The target is an ArsR family transcriptional regulator from the Asgard group of archaea, or possibly a single domain of that protein.

Target sequence: MNKNGTWKVTPLKSCILAILEKRGGVIIENDLENSLRDMYGDFSESELNKALMTLENQGLVHVGWISKTKRRIQAMTKDMHFLAVGED

The starting design, a 72-residue helical minibinder: SNETRERIAQYIDKTNSLINELEARSPSKRVRALKKRTRALRRRAKAAKTEAEAEAIKQELFTLFDEVDAAQ

Backbone model:
Amino acid sequence: MNKNGTWKVTPLKSCILAILEKRGGVIIENDLENSLRDMYGDFSESELNKALMTLENQGLVHVGWISKTKRRIQAMTKDMHFLAVGED
Amino acid sequence: SNETRERIAQYIDKTNSLINELEARSPSKRVRALKKRTRALRRRAKAAKTEAEAEAIKQELFTLFDEVDAAQ
């Protein structure tokens, strides 16, 4: 159940990776936020910042800054299926 | 490294923008203290020269994220 944060089965980080895979490995911040609200539900900007920093520290994404406040998020692998393999 | 410091500074700048928006909606002593802390963290990030310093700043930034959320 992924509505309004009452119950969140899929972590925000996992949703970001899934959206990147669906978009061919690149997405701008506004589109990512819209897709996350559809897939994940409500989240704060700080939760998004933590998730993106964590993914970048893990080497899974690159966060490019288009402006002081806008970001472009890019997957660090061409095959997003490798990112899902470690689940099992 | 210079790249690592720049990325930390970018996240701090993003956090400062969030605090400015919060201050516009709900000015308070708590929000002013967050603003002061964020500016101090920015100066530390620019001065950081070691990986240990950068890691400490990252951890403090994560704490700052949580406190901004709590103040909203």

The site of interest on the target comprises a helix running from Glu45 to Asn57, neighbouring strands that carry His62 to Trp65 and Arg71, and the loop residues Ser44, Lys68 and Asp88. All structures here are predicted, and every effect on binding is computed from them rather than measured. Each step mutates the binder in the best design so far. At first that is the starting design, which the prediction cannot place reliably on the target.

## Step 1: Lys14Asn

Consider Lys14Asn. Relative to the starting design, predicted affinity is lowered. A long, positive side chain on the binder's first helix becomes short and neutral. Neither version docks convincingly, so no contact explains the drop, and Lys14 stays.

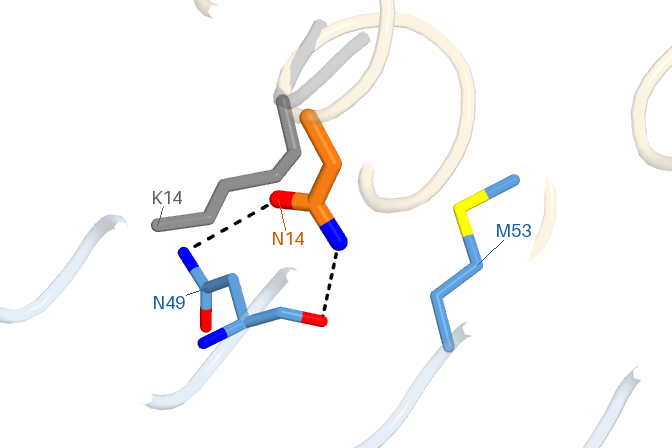
Lys14Asn near target Asn49 and Met53, with the old binder laid onto the new pose; in close-ups the old side chain is gray, the new one orange and target residues blue. Each close-up shows one of several predicted models, with close polar atoms joined by dashes; the text counts only contacts that most of the models share.

## Step 2: Arg7Phe

Next is Arg7Phe, which is predicted to bind more loosely than the best design so far. It trades a charged hydrogen-bond donor on the first helix for a nonpolar ring. The binder's placement remains uncertain, and the arginine is kept.

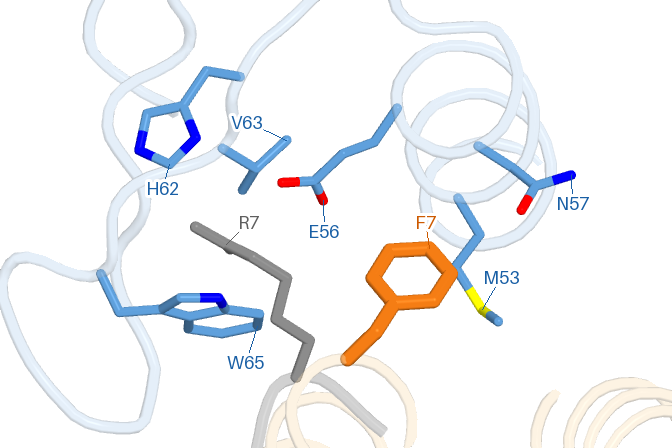
Arg7Phe with target Met53, Glu56, Asn57, His62, Val63 and Trp65.

## Step 3: Asp66Thr

As a result of Asp66Thr, predicted affinity decreases. Threonine removes a negative charge from the binder's third helix, and its branched side chain is less suited to helices. Either could matter, but there is no dependable interface to inspect. Asp66 stays.

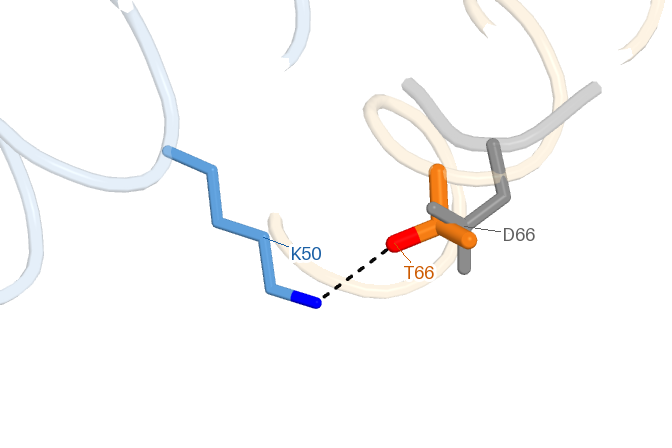
Asp66Thr beside target Lys50.

## Step 4: Ser17Gly + Asp69Ile

Once Ser17Gly + Asp69Ile is made, the binder is expected to grip about as tightly as before. Contacts can now be described: Ile69, on the third helix, rests against target Ser46 and Glu47, while Gly17, on the first, has no consistent partner. This brings no clear gain, so neither mutation is carried forward.

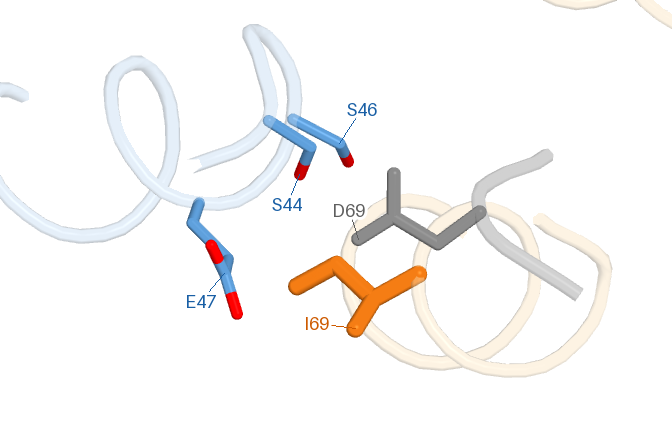
Asp69Ile with target Ser44, Ser46 and Glu47.

## Step 5: Tyr11Trp + Asp69Gln

Consider Tyr11Trp + Asp69Gln. The modelled affinity falls below that of the best design so far. The pair enlarges a ring on the first helix and removes a charge from the third, without settling the binder on the target. We cannot tell which mutation is responsible, and both are dropped.

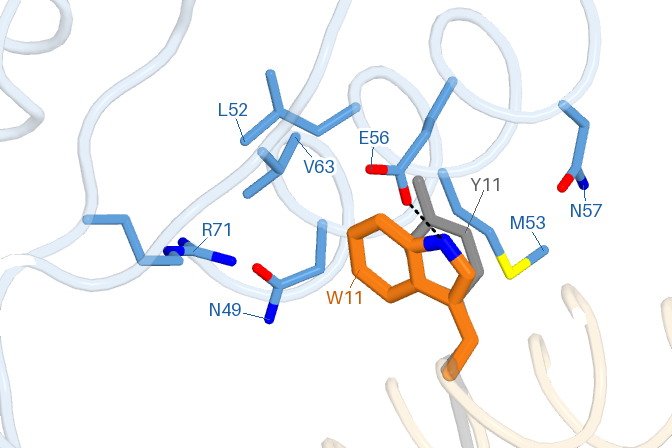
Tyr11Trp among target Asn49, Leu52, Met53, Glu56 and Val63, with the old binder laid onto the new pose.

## Step 6: Leu61Phe

Now comes Leu61Phe, probably a looser binder according to the prediction. This third-helix position stays hydrophobic but becomes bulkier and more rigid. The ring may fit less well, though no trustworthy complex is available to show it. Leu61 remains.

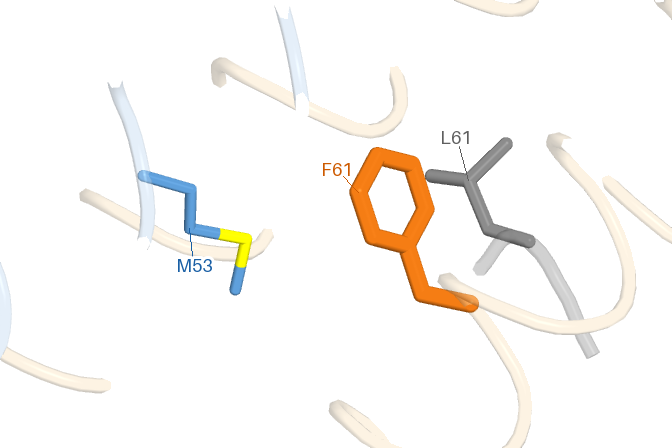
Leu61Phe beside target Met53.

## Step 7: Gln10Tyr + Phe65Gln

With Gln10Tyr + Phe65Gln, computed affinity decreases. The binder gains an aromatic ring on its first helix and loses one from its third. Docking is still unresolved and the two effects cannot be separated, so the starting design stands.

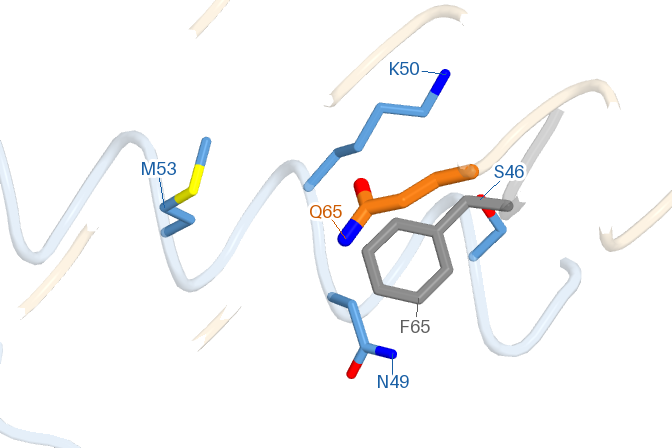
Binder mutation Phe65Gln with target Ser46, Asn49, Lys50 and Met53.

## Step 8: Phe65Leu

Once Phe65Leu is made, the binder is predicted to hold the target more loosely. Leucine is hydrophobic too, which suggests that this position benefits from the size or flat face of phenylalanine. That is only an inference, since neither design has a settled pose. Phe65 is kept.

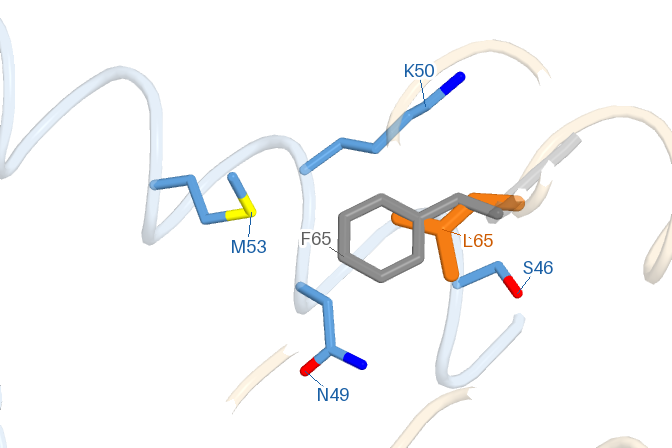
Binder mutation Phe65Leu with target Ser46, Asn49, Lys50 and Met53.

## Step 9: Asp66Asn

Consider Asp66Asn. Against the best design so far, predicted affinity is lowered, and the mutation is dropped. Asparagine has nearly the shape of aspartate without its charge. Together with the threonine result, this suggests the charge is useful, although the uncertain docking identifies no partner for it.

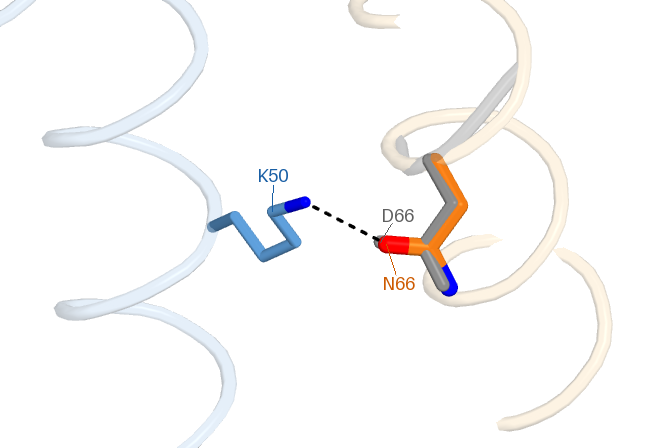
Asp66Asn beside target Lys50, with the old binder laid onto the new pose.

## Step 10: Phe65Tyr + Asp66Asn

Next is Phe65Tyr + Asp66Asn, likely looser by the prediction and not kept. It adds a hydroxyl to the binder's ring and neutralizes the neighbouring acid, again without a reliable placement. Since Asn66 was unfavorable alone, we learn little about the tyrosine.

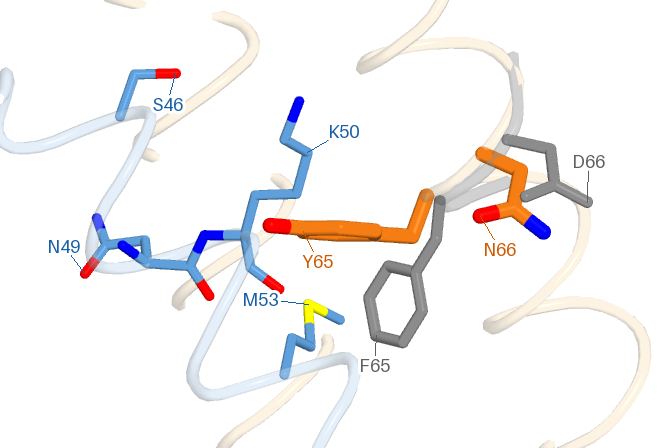
Phe65Tyr + Asp66Asn with target Ser46, Asn49, Lys50 and Met53, the old binder laid onto the new pose.

## Step 11: Gln10Phe + Tyr11Trp

As a result of Gln10Phe + Tyr11Trp, predicted affinity increases, and both mutations are carried forward. The previously unplaced binder now has a defined interface. Its Phe10 lies on the target strand at Val63, Gly64 and Trp65. Its Trp11 nestles against target Asn49, Leu52, Met53, Glu56 and Val63, and forms a hydrogen bond to Glu56.

The chemistry makes sense: glycine has no side chain, leaving room for a flat ring, while tryptophan can cover nonpolar residues and offer its ring NH to an acid. Still, the credit belongs to the pair. Trp11 did not help when accompanied by Gln69 in step 5.

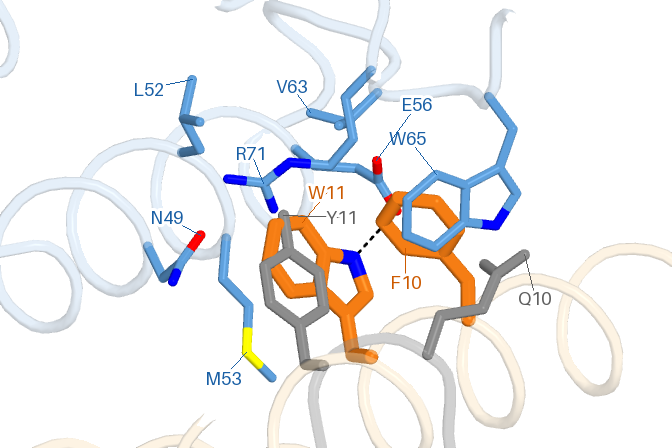
Gln10Phe + Tyr11Trp with target Asn49, Leu52, Met53, Glu56, Val63, Trp65 and Arg71.

## Step 12: Glu3Arg

Once Glu3Arg is made, the binder is expected to grip more tightly, giving a new best design so far. Neither side chain, near the start of the first helix, keeps a steady contact with the target. Binder Trp11 even loses its packing against target Glu56, though their hydrogen bond survives. Longer-range attraction to acidic target residues is conceivable, but the contacts do not explain the gain.

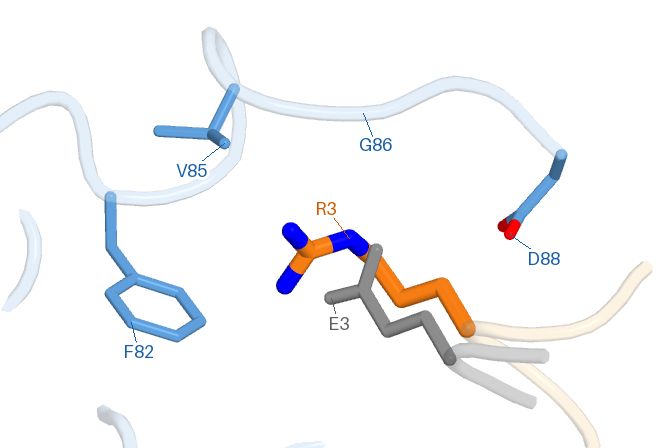
Glu3Arg with target Phe82, Val85, Gly86 and Asp88.

## Step 13: Trp11Phe + Phe65Tyr

Consider Trp11Phe + Phe65Tyr. Predicted affinity is lowered sharply, and the defined pose is lost. Beforehand, binder Trp11 was packed between the target's helix and strand and bonded to Glu56, while binder Phe65 lay on target Asn49, Lys50 and Met53. Phe11 is smaller and cannot donate that hydrogen bond, and Tyr65 adds a polar group to a packing surface. Either could be costly, and both are discarded.

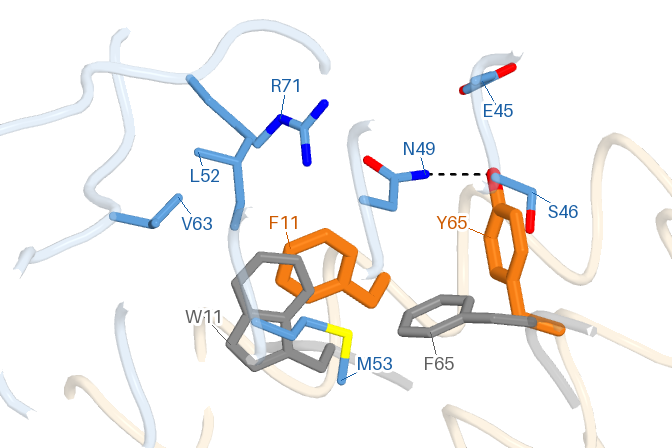
Trp11Phe + Phe65Tyr with target Glu45, Ser46, Asn49, Leu52, Met53, Val63 and Arg71.

## Step 14: Lys14Val + Glu21Tyr

Now comes Lys14Val + Glu21Tyr, predicted to be tighter and therefore carried forward. Binder Lys14 had a mixed role: it formed a salt bridge with target Glu45 and touched Asn49 and Arg71, but brought its positive charge close to that of Arg71. Val14 keeps only the Asn49 contact, and binder Phe10 also loses touch with Arg71. Position 21, further along the first helix, has no lasting target contact before or after.

Relieving the repulsion may outweigh losing the salt bridge. Yet neutral Asn14 was unfavorable in the starting design, so valine's nonpolar character may matter too. An indirect contribution from Tyr21 cannot be excluded.

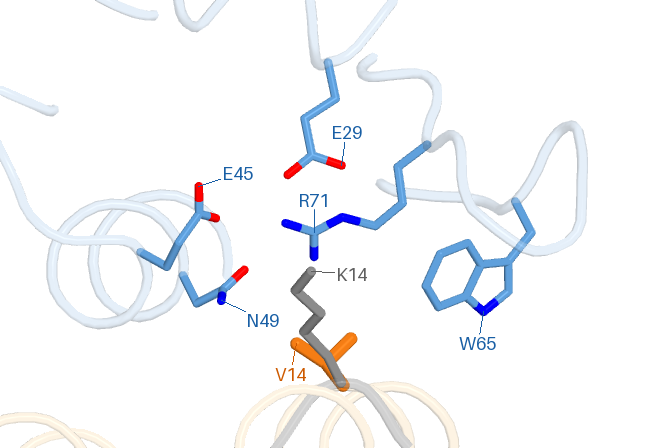
Lys14Val with target Glu29, Glu45, Asn49, Trp65 and Arg71.

## Step 15: Trp11Leu

As a result of Trp11Leu, computed affinity decreases steeply, and the binder can no longer be placed with confidence. Tryptophan had reached target Asn49, Leu52, Met53, Glu56 and Val63. Leucine probably covers too little of this patch, and it cannot hydrogen-bond to Glu56. This single mutation shows how much the predicted complex depends on Trp11, which stays.

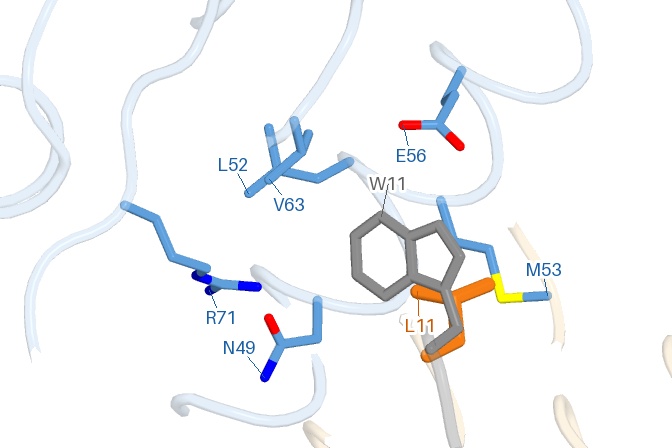
Trp11Leu among target Asn49, Leu52, Met53, Glu56, Val63 and Arg71, with the variant laid onto the earlier design's pose.

## Step 16: Ala47Lys + Asp69Glu

Once Ala47Lys + Asp69Glu is made, the modelled grip is looser, and neither mutation is kept. Binder position 47, on the second helix, stays clear of steady target contact. Binder Asp69 had hydrogen bonds to target Ser44 and Ser46. The longer Glu69 keeps the Ser44 bond and still touches Ser46, but loses the bond to it and brings its charge near target Glu47. That plausibly explains the decline, although Lys47 was not tested separately.

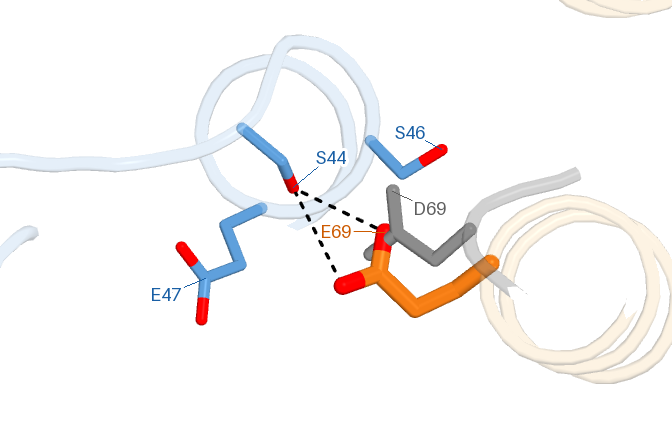
Asp69Glu with target Ser44, Ser46 and Glu47.

## Step 17: Trp11Tyr

Consider Trp11Tyr, which restores the original residue. Predicted affinity falls far below that of the best design so far, and docking becomes unreliable. Tyrosine is aromatic and can donate a hydrogen bond, but its ring is smaller and its donor sits elsewhere. It apparently cannot reproduce the way tryptophan covers target Leu52, Met53 and Val63 while bonding to Glu56. Trp11 is retained.

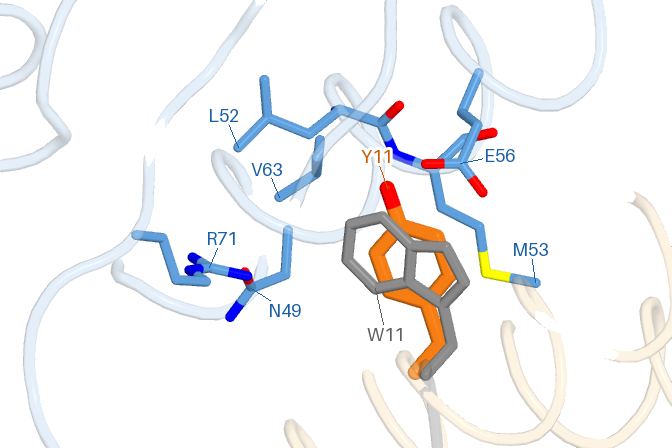
Trp11Tyr among target Asn49, Leu52, Met53, Glu56, Val63 and Arg71, with the variant laid onto the earlier design's pose.

## Step 18: Ser17Asn

Next is Ser17Asn, predicted to be much tighter than the best design so far, and kept. Ser17, on the first helix, had no regular partner, and Asn17 only grazes target Trp65 and Lys68. Elsewhere, binder Phe10 and Val14 gain packing against target Arg71. Binder Phe65 gains packing against target Met53 while losing a backbone hydrogen bond to Ser46. Asparagine's own contacts seem too slight for so large an effect, which may instead reflect the binder settling differently across the site.

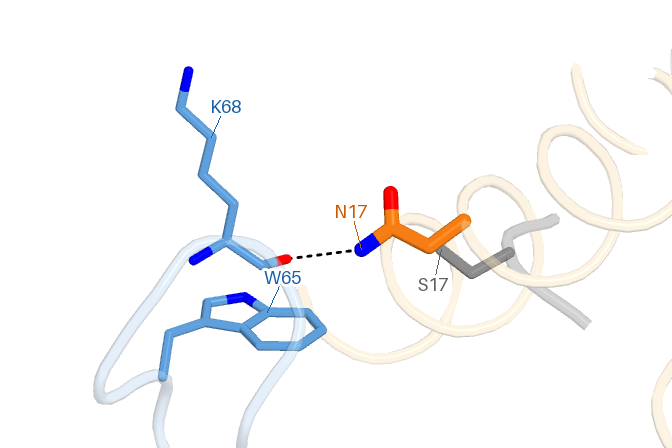
Ser17Asn with target Trp65 and Lys68.

## What this target wants

The best design overall carries Glu3Arg + Gln10Phe + Tyr11Trp + Lys14Val + Ser17Asn + Glu21Tyr. Its interface is modelled with confidence, and it is predicted to bind far better than the start.

Final sequence: SNRTRERIAFWIDVTNNLINYLEARSPSKRVRALKKRTRALRRRAKAAKTEAEAEAIKQELFTLFDEVDAAQ

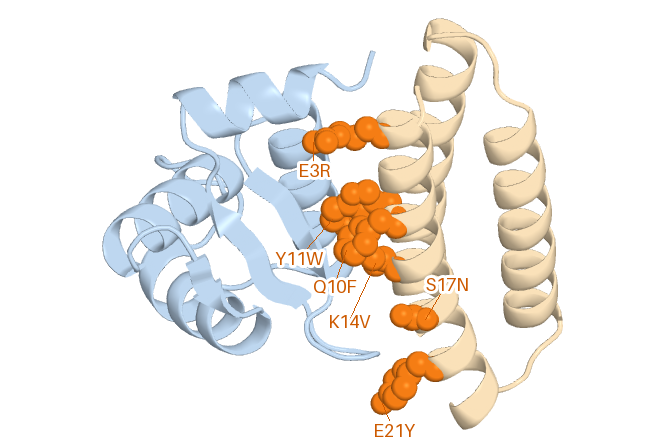
The whole final complex, with the target pale blue, the binder pale orange and side chains that differ from the start as orange spheres.

On the binder's first helix, the predictions most clearly favor tryptophan at position 11, covering target Asn49, Leu52, Met53 and Val63 and bonding to Glu56. Beside it, they favor a design with aromatic Phe10 over the target's Val63 to Trp65 strand and small, nonpolar Val14 against Trp65 and Arg71, though neither was tested alone. Binder Arg7 adds a salt bridge to target Glu56 and a hydrogen bond to the Val63 backbone, and Leu18 rests on target Glu45. Asn17 and Arg3 are favored for reasons their own contacts leave unclear.

On the third helix, the predictions favor keeping the original residues. Binder Lys58, Leu61, Phe62 and Phe65 surround target Met53 with largely hydrophobic packing. Short acids suit the end of this helix: binder Asp66 pairs with target Lys50 and bonds to Ser46, while Asp69 bonds to Ser44 and the Ser46 backbone, despite lying near the like charge of Glu45.

The predictions argue most strongly against smaller side chains at binder position 11. They also disfavor phenylalanine at 7 or 61, leucine at 65 and a neutral replacement at 66. More tentatively, they advise against a positive charge at 14, close to target Arg71, and a longer acid at 69, reaching toward target Glu47.